Design review of an antibody Fv against a phosphoesterase

The Fv covers a surface of the phosphoesterase built mostly from β-strands, where aliphatic side chains and a tyrosine lie alongside lysines and glutamates. All structures and binding outcomes here are computed predictions, and none has been measured in an experiment.

Target sequence: MKKILLISDTHGYLDPRLMPHITWADEVWHAGDIGKESVLDAIEALKPVRAVWGNIDSGEMRRRLKEELRFDCEGMDVWMTHIGGYPGRYDRRIVERLKKDPPGMFICGHSHILKVIYDKNLQLLHVNPGAAGKHGIHHVITAIRMEIDQGKVKELSIVEWPRKNISGSDPSNEPTPRLSGSPEGQE

Starting Fv: VH: EVQLVQSGAEVKKPGESLKISCKGSGYTITVAFIGWVRQMPGKGLEWMGMIDLLEGETRYSPSFQGQVTISADKSITTAYLQWSSLKASDTAMYYCARFPIPGIDLEGRPWGQGTLVTVSS VL: DIVMTQTPLSSPVTLGQPASISCRSSQSLLDSDGENQLSWLQQRPGQPPRLLIYKASNRESGVPDRFSGSGAGTDFTLKISRVEAEDVGVYYCMQERYLPYTFGGGTKVEIK

Structure prediction before any mutation:
Amino acid sequence: MKKILLISDTHGYLDPRLMPHITWADEVWHAGDIGKESVLDAIEALKPVRAVWGNIDSGEMRRRLKEELRFDCEGMDVWMTHIGGYPGRYDRRIVERLKKDPPGMFICGHSHILKVIYDKNLQLLHVNPGAAGKHGIHHVITAIRMEIDQGKVKELSIVEWPRKNISGSDPSNEPTPRLSGSPEGQE
Amino acid sequence: EVQLVQSGAEVKKPGESLKISCKGSGYTITVAFIGWVRQMPGKGLEWMGMIDLLEGETRYSPSFQGQVTISADKSITTAYLQWSSLKASDTAMYYCARFPIPGIDLEGRPWGQGTLVTVSS
Amino acid sequence: DIVMTQTPLSSPVTLGQPASISCRSSQSLLDSDGENQLSWLQQRPGQPPRLLIYKASNRESGVPDRFSGSGAGTDFTLKISRVEAEDVGVYYCMQERYLPYTFGGGTKVEIK
């Protein structure tokens, strides 16, 4: 049994409200658009991390990470990449490889839209944790908690909070005040 | 461990409305169906329908389609069972339980403690 | 709708002796993933139902190993290897292969 916290699209911001869930997890998986190495470093200081780079990640992050990861977790064959689409509309880069050698779980980010979809044709679970950062068009921050054992997902739950700029009164990309090293988002 | 806690017993008259609840424990939204099961006095179990807490999609048994409304509020991890006009034949114990969604092999599938609904004139 | 037939209707059992409950479905419960979508529930007197067995043979967490499930397709069996006093109650099979989900009529297990 492994407990997994799956996040994506932090865009340089590690929300302090994620801390209880990082503590709960055995590993943290990050589906890309990390934004800053400091986000990855902070998570790695606490838990093992599996991460891929996303479309906004710098050349330094891309030297540190891969575009795709394929790995075993408690007997589950996992394939993670930032831009991969979803059942019925898989990305052209991925679709033929998925059909030829489907994993048990296919993880994407990028869209900022949380999805949990079983693809009956490929017999795989598609998972997108949505966005865990402050940037994007959605009004919520999301992450996924999973328990994996014996090649199966035994539990899957959503962690969800409103963004600090609630009710759409300000642009979603407006920066919040931060002090260096301080968790200003904690309340 | 996930628990399901149901609202308390209800005594109603025919024609009255009623909404009972089933609340999951914890601060996360479980990806599962929450289903409702009726047990009439001295009788067996009948599956009424279920709702996906994440997507809000409902599925009804044909026997209960149009007779009840199943709904949810995912922000408080709560599912509801509702009647617009109760009948004496609605007198029963009502249970909620977790049901699996495809691709998730749930290990913990709790049942609520039950809500007794008594409808009498 | 899938009809679920349980036998026996009542099973009086001497304490410490085995009990066996049969469940038959009107159609195969084997799904496209190779899993038999059959569950066994226990309802003790005055208590809510409790899941014992899922996918025909998998014991739910916290269920004693004296409970076992077997079978495939249309024929399924729940066995209690040594009946204890707390095993008194009604046992239901439930199919989760086809909507609407359906239950067997129940089997009452009682001491003597």
């Amino acid at each position: 049994m492994k407990k997994i916290l799956l996040i994506s699209d932090t865009h340089g911001y590690l929300d302090p409200r994620l801390m209880p869930h990082i503590t709960w997890a055995d590993e943290v998986w990050h589906a890309g658009d990390i934004g800053k190495e400091s986000v990855l470093d902070a998570i790695e200081a606490l838990k093992p991390v599996r991460a891929v780079w996303g479309n906004i990640d710098s050349g330094e992050m891309r030297r540190r990470l891969k575009e795709e990861l394929r790995f075993d977790c408690e007997g589950m064959d996992v394939w993670m990449t930032h831009i991969g689409g979803y059942p019925g509309r898989y990305d052209r880069r991925i679709v033929e490889r998925l059909k030829k050698d489907p994993p048990g779980m296919f993880i994407c980010g990028h869209s900022h839209i949380l999805k949990v979809i079983y693809d009956k044709n490929l017999q795989l679970l598609h998972v997108n944790p949505g966005a865990a950062g402050k940037h994007g068009i959605h009004h919520v921050i999301t992450a996924i908690r999973m328990e994996i054992d014996q090649g199966k997902v035994k539990e899957l739950s959503i962690v969800e909070w409103p963004r600090k700029n609630i009710s759409g009164s300000d642009p979603s990309n407006e920066p919040t005040p931060r002090l260096s090293g301080s968790p200003e988002g904690q309340e | 461990e996930v628990q399901l806690v149901q609202s308390g017993a209800e005594v109603k008259k025919p024609g009255e409305s009623l909404k009972i609840s089933c609340k999951g424990s914890g601060y996360t939204i479980t990806v599962a169906f929450i289903g409702w099961v009726r047990q009439m006095p001295g009788k067996g179990l009948e599956w009424m329908g279920m709702i996906d807490l994440l997507e809000g999609e409902t599925r009804y048994s044909p026997s209960f389609q149009g007779q009840v409304t199943i709904s949810a509020d995912k922000s408080i991890t709560t599912a509801y069972l509702q009647w617009s006009s109760l009948k004496a034949s609605d007198t029963a114990m009502y249970y909620c339980a977790r049901f699996p969604i495809p691709g998730i092999d749930l290990e913990g599938r709790p049942w609520g403690q039950g809500t007794l609904v008594t409808v009498s004139s | 709708d899938i009809v679920m037939t349980q036998t026996p209707l009542s099973s009086p059992v001497t304490l410490g002796q085995p009990a066996s409950i049969s469940c038959r479905s009107s159609q195969s419960l084997l799904d496209s993933d190779g899993e038999n979508q059959l569950s066994w529930l226990q309802q003790r007197p005055g208590q809510p139902p409790r899941l014992l067995i899922y996918k025909a043979s998998n014991r739910e967490s916290g269920v004693p190993d004296r409970f076992s499930g077997s079978g495939a397709g249309t024929d399924f069996t729940l066995k209690i290897s040594r009946v204890e006093a707390e095993d008194v109650g009604v046992y239901y099979c439930m199919q989760e292969r086809y909507l609407p989900y359906t239950f067997g009529g129940g089997t009452k297990v009682e001491i003597k």

Binder residues carry H: for the heavy chain or L: for the light chain, and target residues have no prefix. Numbering runs sequentially along each chain and follows no antibody scheme. The covered surface consists mainly of L114 to Y118 and K152 to I158, with Q123, L125 and E147 nearby. Each mutant is made from the current lead and compared with it, beginning with the starting Fv.

1. H:V31L, in CDR-H1, is expected to be a weaker binder than the starting Fv, which remains the current lead. H:V31 pairs its backbone with that of L156 and rests against L156 and I158. Leucine holds no steady contact, the pose shifts, and H:L54 leaves L114, although L:D33 gains a salt bridge to K152. The longer side chain probably fits poorly where the two backbones come close.

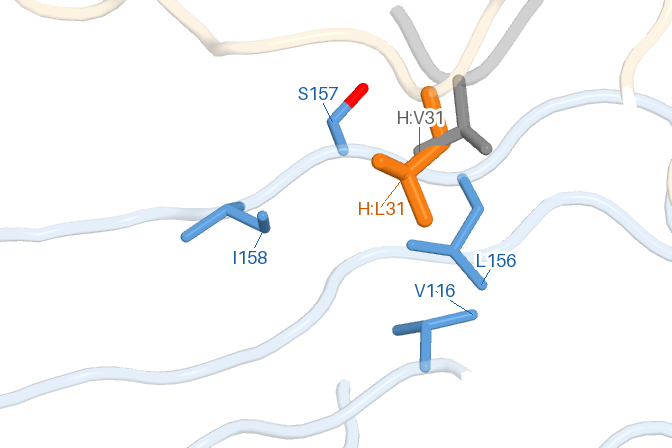
H:V31L is shown with the old side chain in gray, the new one in orange, and target residues V116, L156, S157 and I158 in blue. The close-ups each come from a single predicted structure, whose polar contacts are dashed; the discussion ignores those that don't recur across predictions.

2. H:T28V, also in CDR-H1, leaves predicted binding about the same and is not kept. Threonine only grazes H21, R145 and S157 to V159, while the similarly shaped valine settles against R145 and S157 in a shifted pose. Trading the hydroxyl for a methyl seems to matter little at this edge of the site.

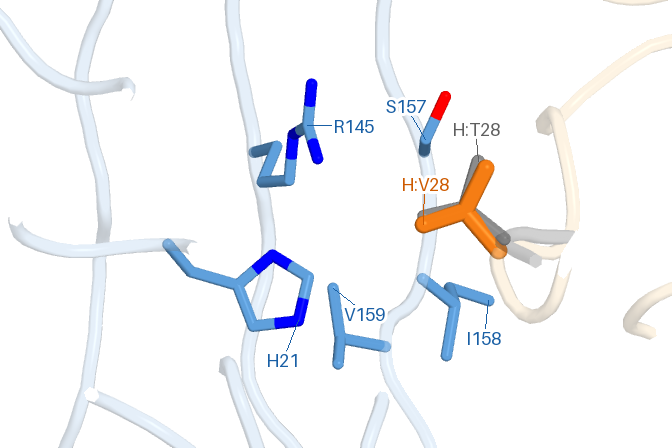
H:T28V appears with target residues H21, R145, S157, I158 and V159.

3. With H:E107K in CDR-H3, the Fv is expected to be a stronger binder, and this mutant becomes the current lead. Glutamate lies against K154 and shares a backbone hydrogen bond with it. Lysine keeps that bond and adds a salt bridge to E147, while H:V31 gains contact with V116. A positive charge plausibly suits a position near the acidic E147 and E155.

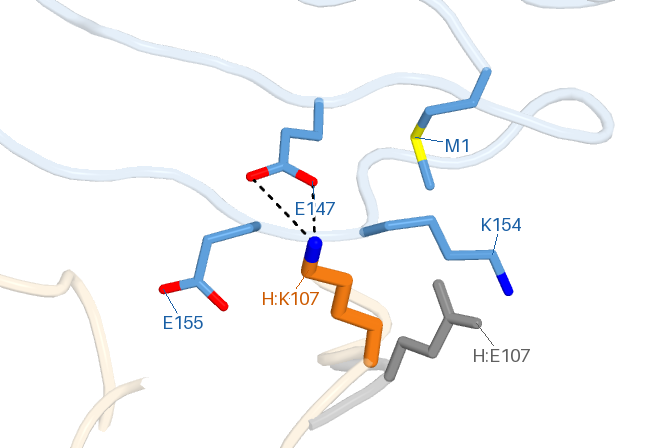
H:E107K is drawn with target residues E147, K154 and E155.

4. H:L54F, in CDR-H2, is expected to bind about as well as the current lead, so leucine stays. Both side chains sit against L114, V116 and I158. This hydrophobic patch appears to accept an aromatic ring without rewarding the extra bulk.

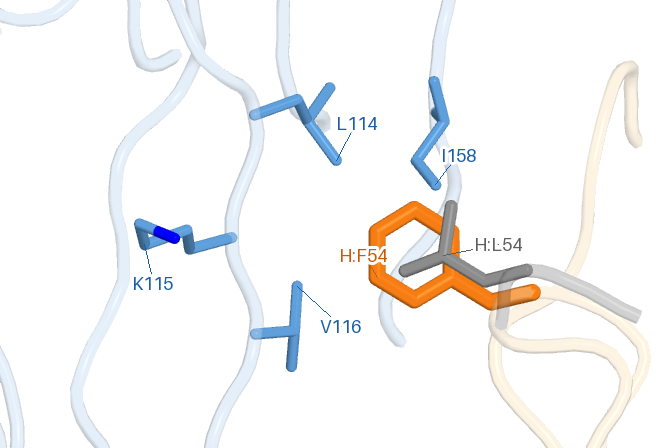
H:L54F is shown beside target residues L114, K115, V116 and I158.

5. H:I29E, in CDR-H1, gives what is expected to be a weaker binder and is dropped. Isoleucine lies against I158 and forms a backbone hydrogen bond with it. Glutamate loses both interactions and merely brushes S157 as the pose moves. A carboxylate is costly to bury beside a nonpolar side chain, which may pull the loop off the strand.

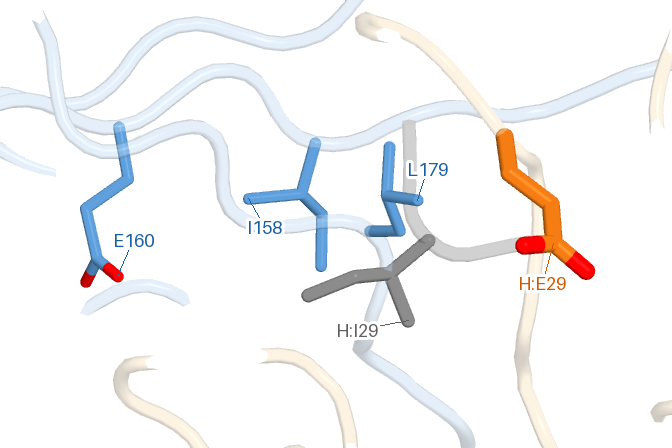
H:I29E appears with target residues I158, E160 and L179.

6. For L:D33E, in CDR-L1, expected binding is essentially unchanged, and aspartate is retained. Its hydrogen bond to Q123 gives way to glancing contact between glutamate and Y118 and Q123. In the shifted pose H:I29 and H:K74 reach R178, which may offset the loss.

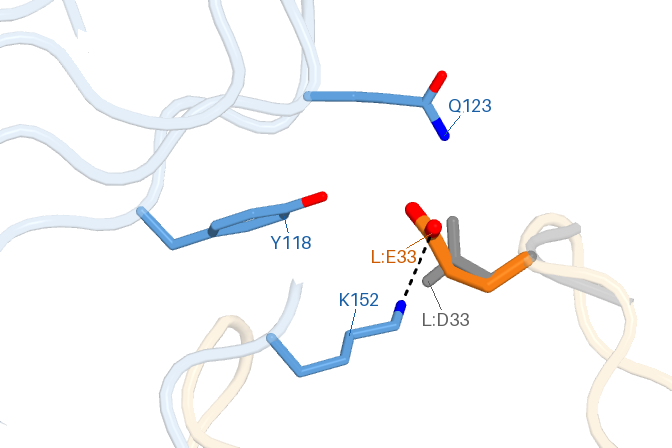
L:D33E is shown with target residues Y118, Q123 and K152, with the old binder laid onto the new pose.

7. The CDR-H3 mutant H:G103I/H:I104W is expected to be a far weaker binder and is set aside. In the current lead, H:G103 skims Y118, L125 and V153, and H:I104 nestles against V153 and L156. The mutant cannot be placed reliably on the target, so its contacts are unknown. Crowding by the larger side chains is plausible, but neither substitution can be blamed individually.

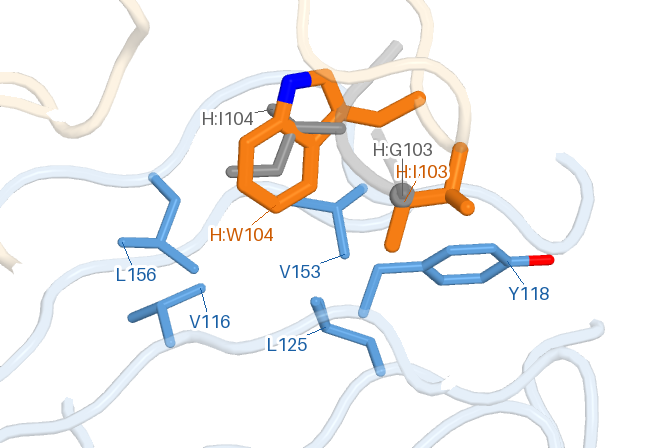
H:G103I/H:I104W is drawn with target residues V116, Y118, L125, V153 and L156.

8. H:G103R/L:N36S, spanning CDR-H3 and CDR-L1, is expected to be neither stronger nor weaker and is not carried forward. Arginine lies along Y118 and hydrogen bonds to the Q123 backbone, while neither L:N36 nor L:S36 engages the target steadily. H:E55 picks up contacts with K115, V116 and I117, but H:K107 loses its backbone bond to K154. A long, flexible side chain evidently fits at H:103, with gains and losses that may cancel.

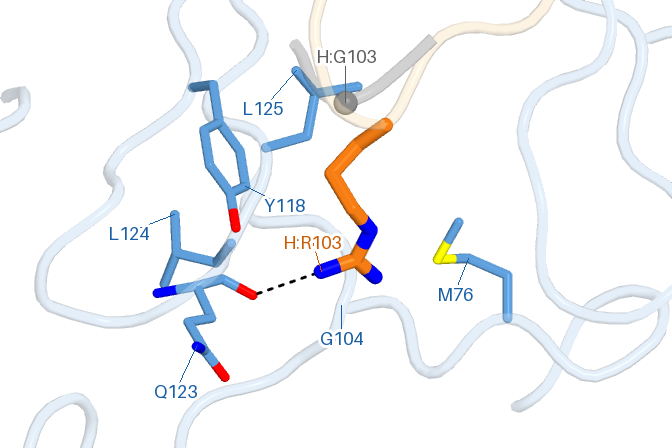
H:G103R appears with target residues including Y118, Q123, L124 and L125.

9. H:D105Y/H:L106D, in CDR-H3, is expected to be a much weaker binder, so the current lead stands. H:D105 touches K152, pairs its backbone with V153 and forms a salt bridge to K154, whereas H:L106 only brushes V153 to E155. No dependable pose emerges for the mutant. Removing the acid beside the lysines could be responsible, as could adding one near E155.

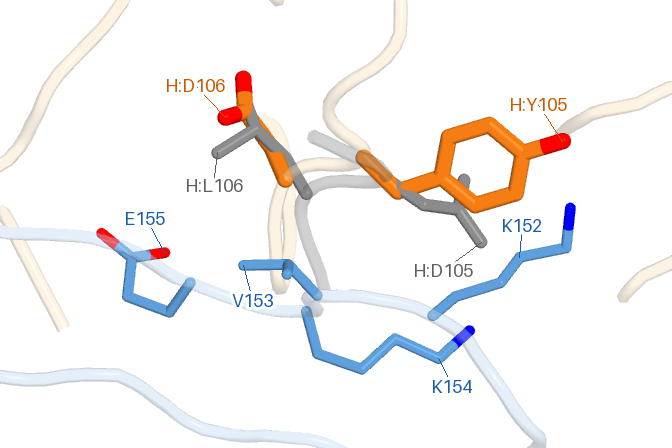
H:D105Y/H:L106D is laid onto the earlier design's pose, with target residues K152 to E155.

10. From H:G103Y/H:K107E, also in CDR-H3, a far weaker binder is expected, and neither substitution is kept. The pair replaces the lysine that bridges to E147 and puts a rigid ring where glycine skims Y118 and L125. The resulting pose is too uncertain to interpret. Mutant 3 suggests that the charge reversal contributes, but the tyrosine's share is unresolved.

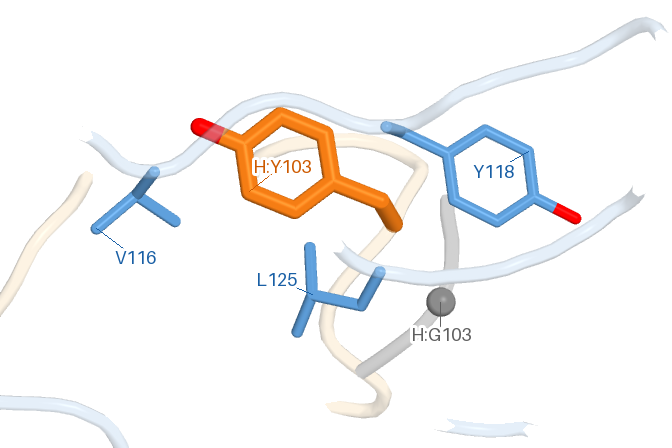
H:G103Y is shown with target residues V116, Y118 and L125.

11. H:V31T, in CDR-H1, is expected to be a weaker binder, and valine stays. Valine contacts V116, L156 and I158. In a shifted pose, threonine still touches L156 and hydrogen bonds to its backbone but loses V116 and I158. Taken with mutant 1, this suggests that the position needs a side chain that is both compact and nonpolar.

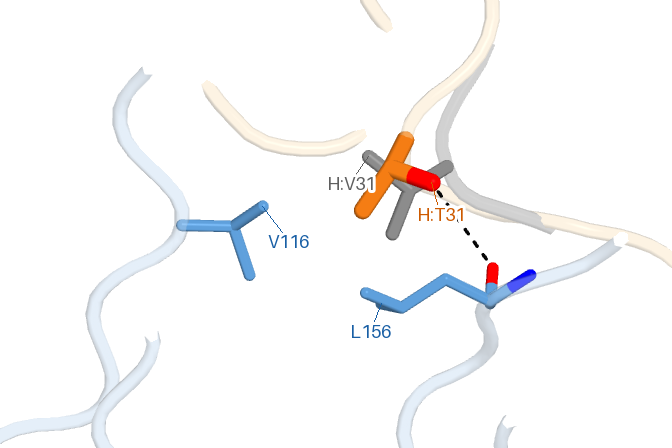
H:V31T is drawn with target residues V116 and L156, with the old binder laid onto the new pose.

12. H:D105E, in CDR-H3, is expected to be a stronger binder and becomes the current lead. Aspartate forms its salt bridge with K154 alone. Glutamate lies against both K152 and K154, bridges to each and keeps the backbone bond to V153, probably helped by its extra methylene. The pose also shifts: H:E55 engages V116 and I117, H:I104 leaves V153, and H:K107 loses its backbone bond to K154. The benefit may therefore not be wholly local.

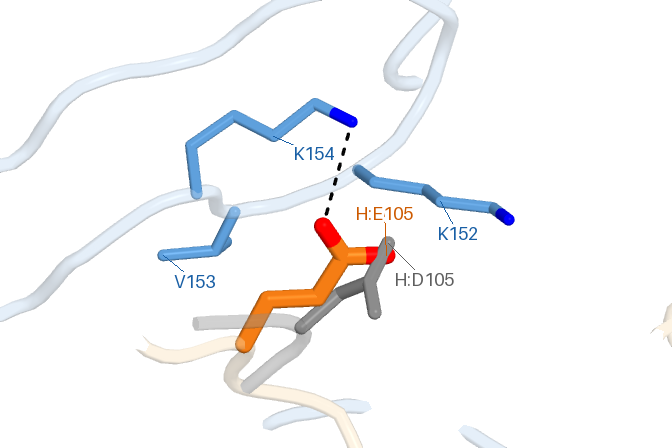
H:D105E appears with target residues K152, V153 and K154.

13. With H:Y27N/H:I29F in CDR-H1, a stronger binder is expected, and both substitutions enter the current lead. H:Y27 grazes H21 and E174, while asparagine has no steady partner. H:I29 at this stage holds only its backbone bond to I158, and phenylalanine keeps that bond and restores packing against I158 as the pose shifts. Better hydrophobic contact is a reasonable explanation, though neither substitution is tested alone.

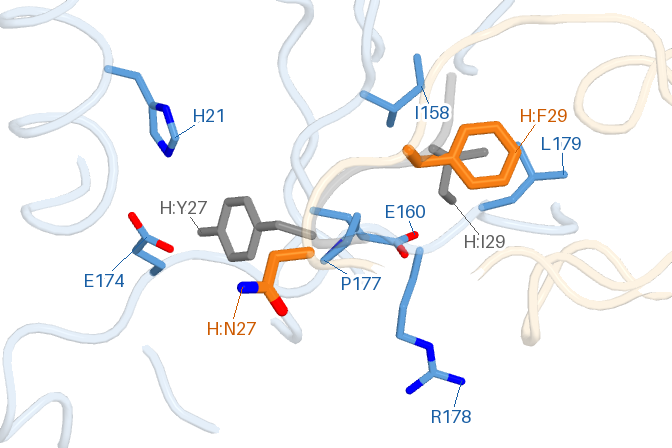
H:Y27N/H:I29F is shown with target residues including H21, I158, E160 and E174.

14. H:E105H, in CDR-H3, is expected to be a far weaker binder and is not adopted. In the current lead, glutamate rests against K152 and K154 and forms a salt bridge to K154. Histidine preserves only the backbone bond to V153, and a salt bridge from L:D33 to K152 also disappears. Backbone pairing alone seems insufficient here without a negative charge to meet the lysines.

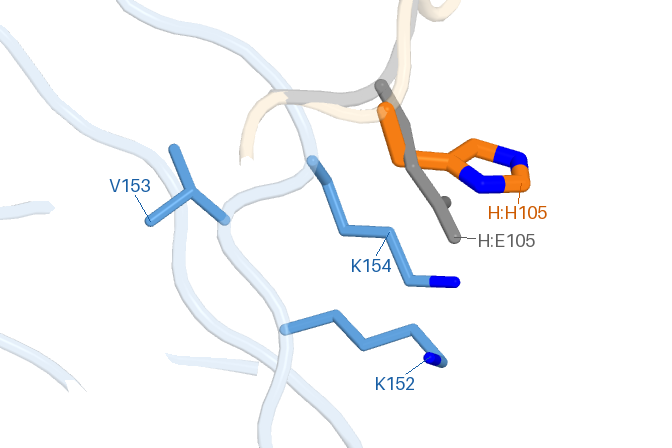
H:E105H is drawn with target residues K152, V153 and K154.

15. H:N27F, in CDR-H1, yields what is expected to be a much weaker binder, so asparagine remains. Neither residue contacts the target steadily, so local contacts do not explain the result. Elsewhere, H:V31 loses its backbone bond to L156, H:E55 its packing against V116, and H:E105 its packing against K152. An indirect effect on loop shape is possible.

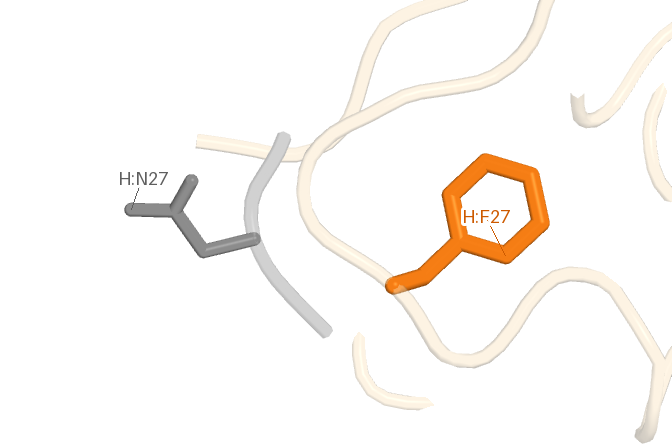
H:N27F is shown with the old binder laid onto the new pose and no target residue near enough to draw.

The best design of the series is mutant 13, which carries H:Y27N/H:I29F/H:D105E/H:E107K and is expected to be a far stronger binder than the starting Fv. Its interface is modelled with confidence.

Final Fv: VH: EVQLVQSGAEVKKPGESLKISCKGSGNTFTVAFIGWVRQMPGKGLEWMGMIDLLEGETRYSPSFQGQVTISADKSITTAYLQWSSLKASDTAMYYCARFPIPGIELKGRPWGQGTLVTVSS VL: DIVMTQTPLSSPVTLGQPASISCRSSQSLLDSDGENQLSWLQQRPGQPPRLLIYKASNRESGVPDRFSGSGAGTDFTLKISRVEAEDVGVYYCMQERYLPYTFGGGTKVEIK

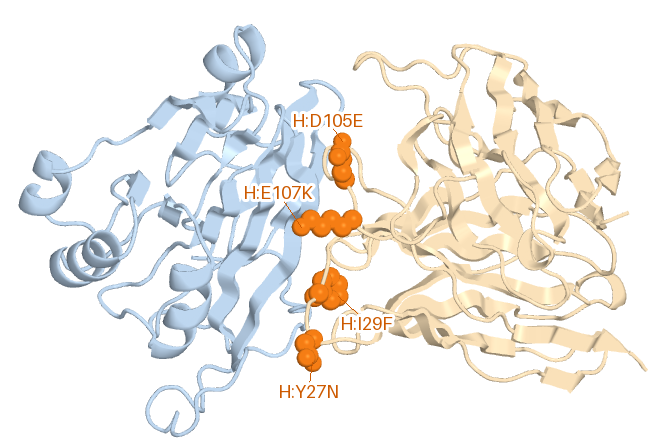
The final complex is shown with the target in pale blue, the binder in pale orange and the side chains that differ from the start as orange spheres.

The predictions favor a binder that pairs its backbone with the target's K152 to I158 strand: H:29 with I158, H:31 with L156 and H:105 with V153. At the nonpolar end they favor a hydrophobic side chain at H:29, here phenylalanine together with asparagine at H:27, and a compact valine at H:31. At the charged end they favor glutamate at H:105, beside K152 and K154, and lysine at H:107, facing E147. Leucine or phenylalanine serves at H:54 against L114 and V116. Supporting contacts in the final model come from H:E55 at K115 to I117, H:P102 at Y118, H:I104 at L125 and L156, and L:D33 at K152.

The predictions disfavor glutamate at H:29 or H:107, leucine or threonine at H:31, loss of the acid at H:105, and phenylalanine at H:27. They also weigh against enlarging H:103 and H:104 together, although arginine at H:103 is tolerated.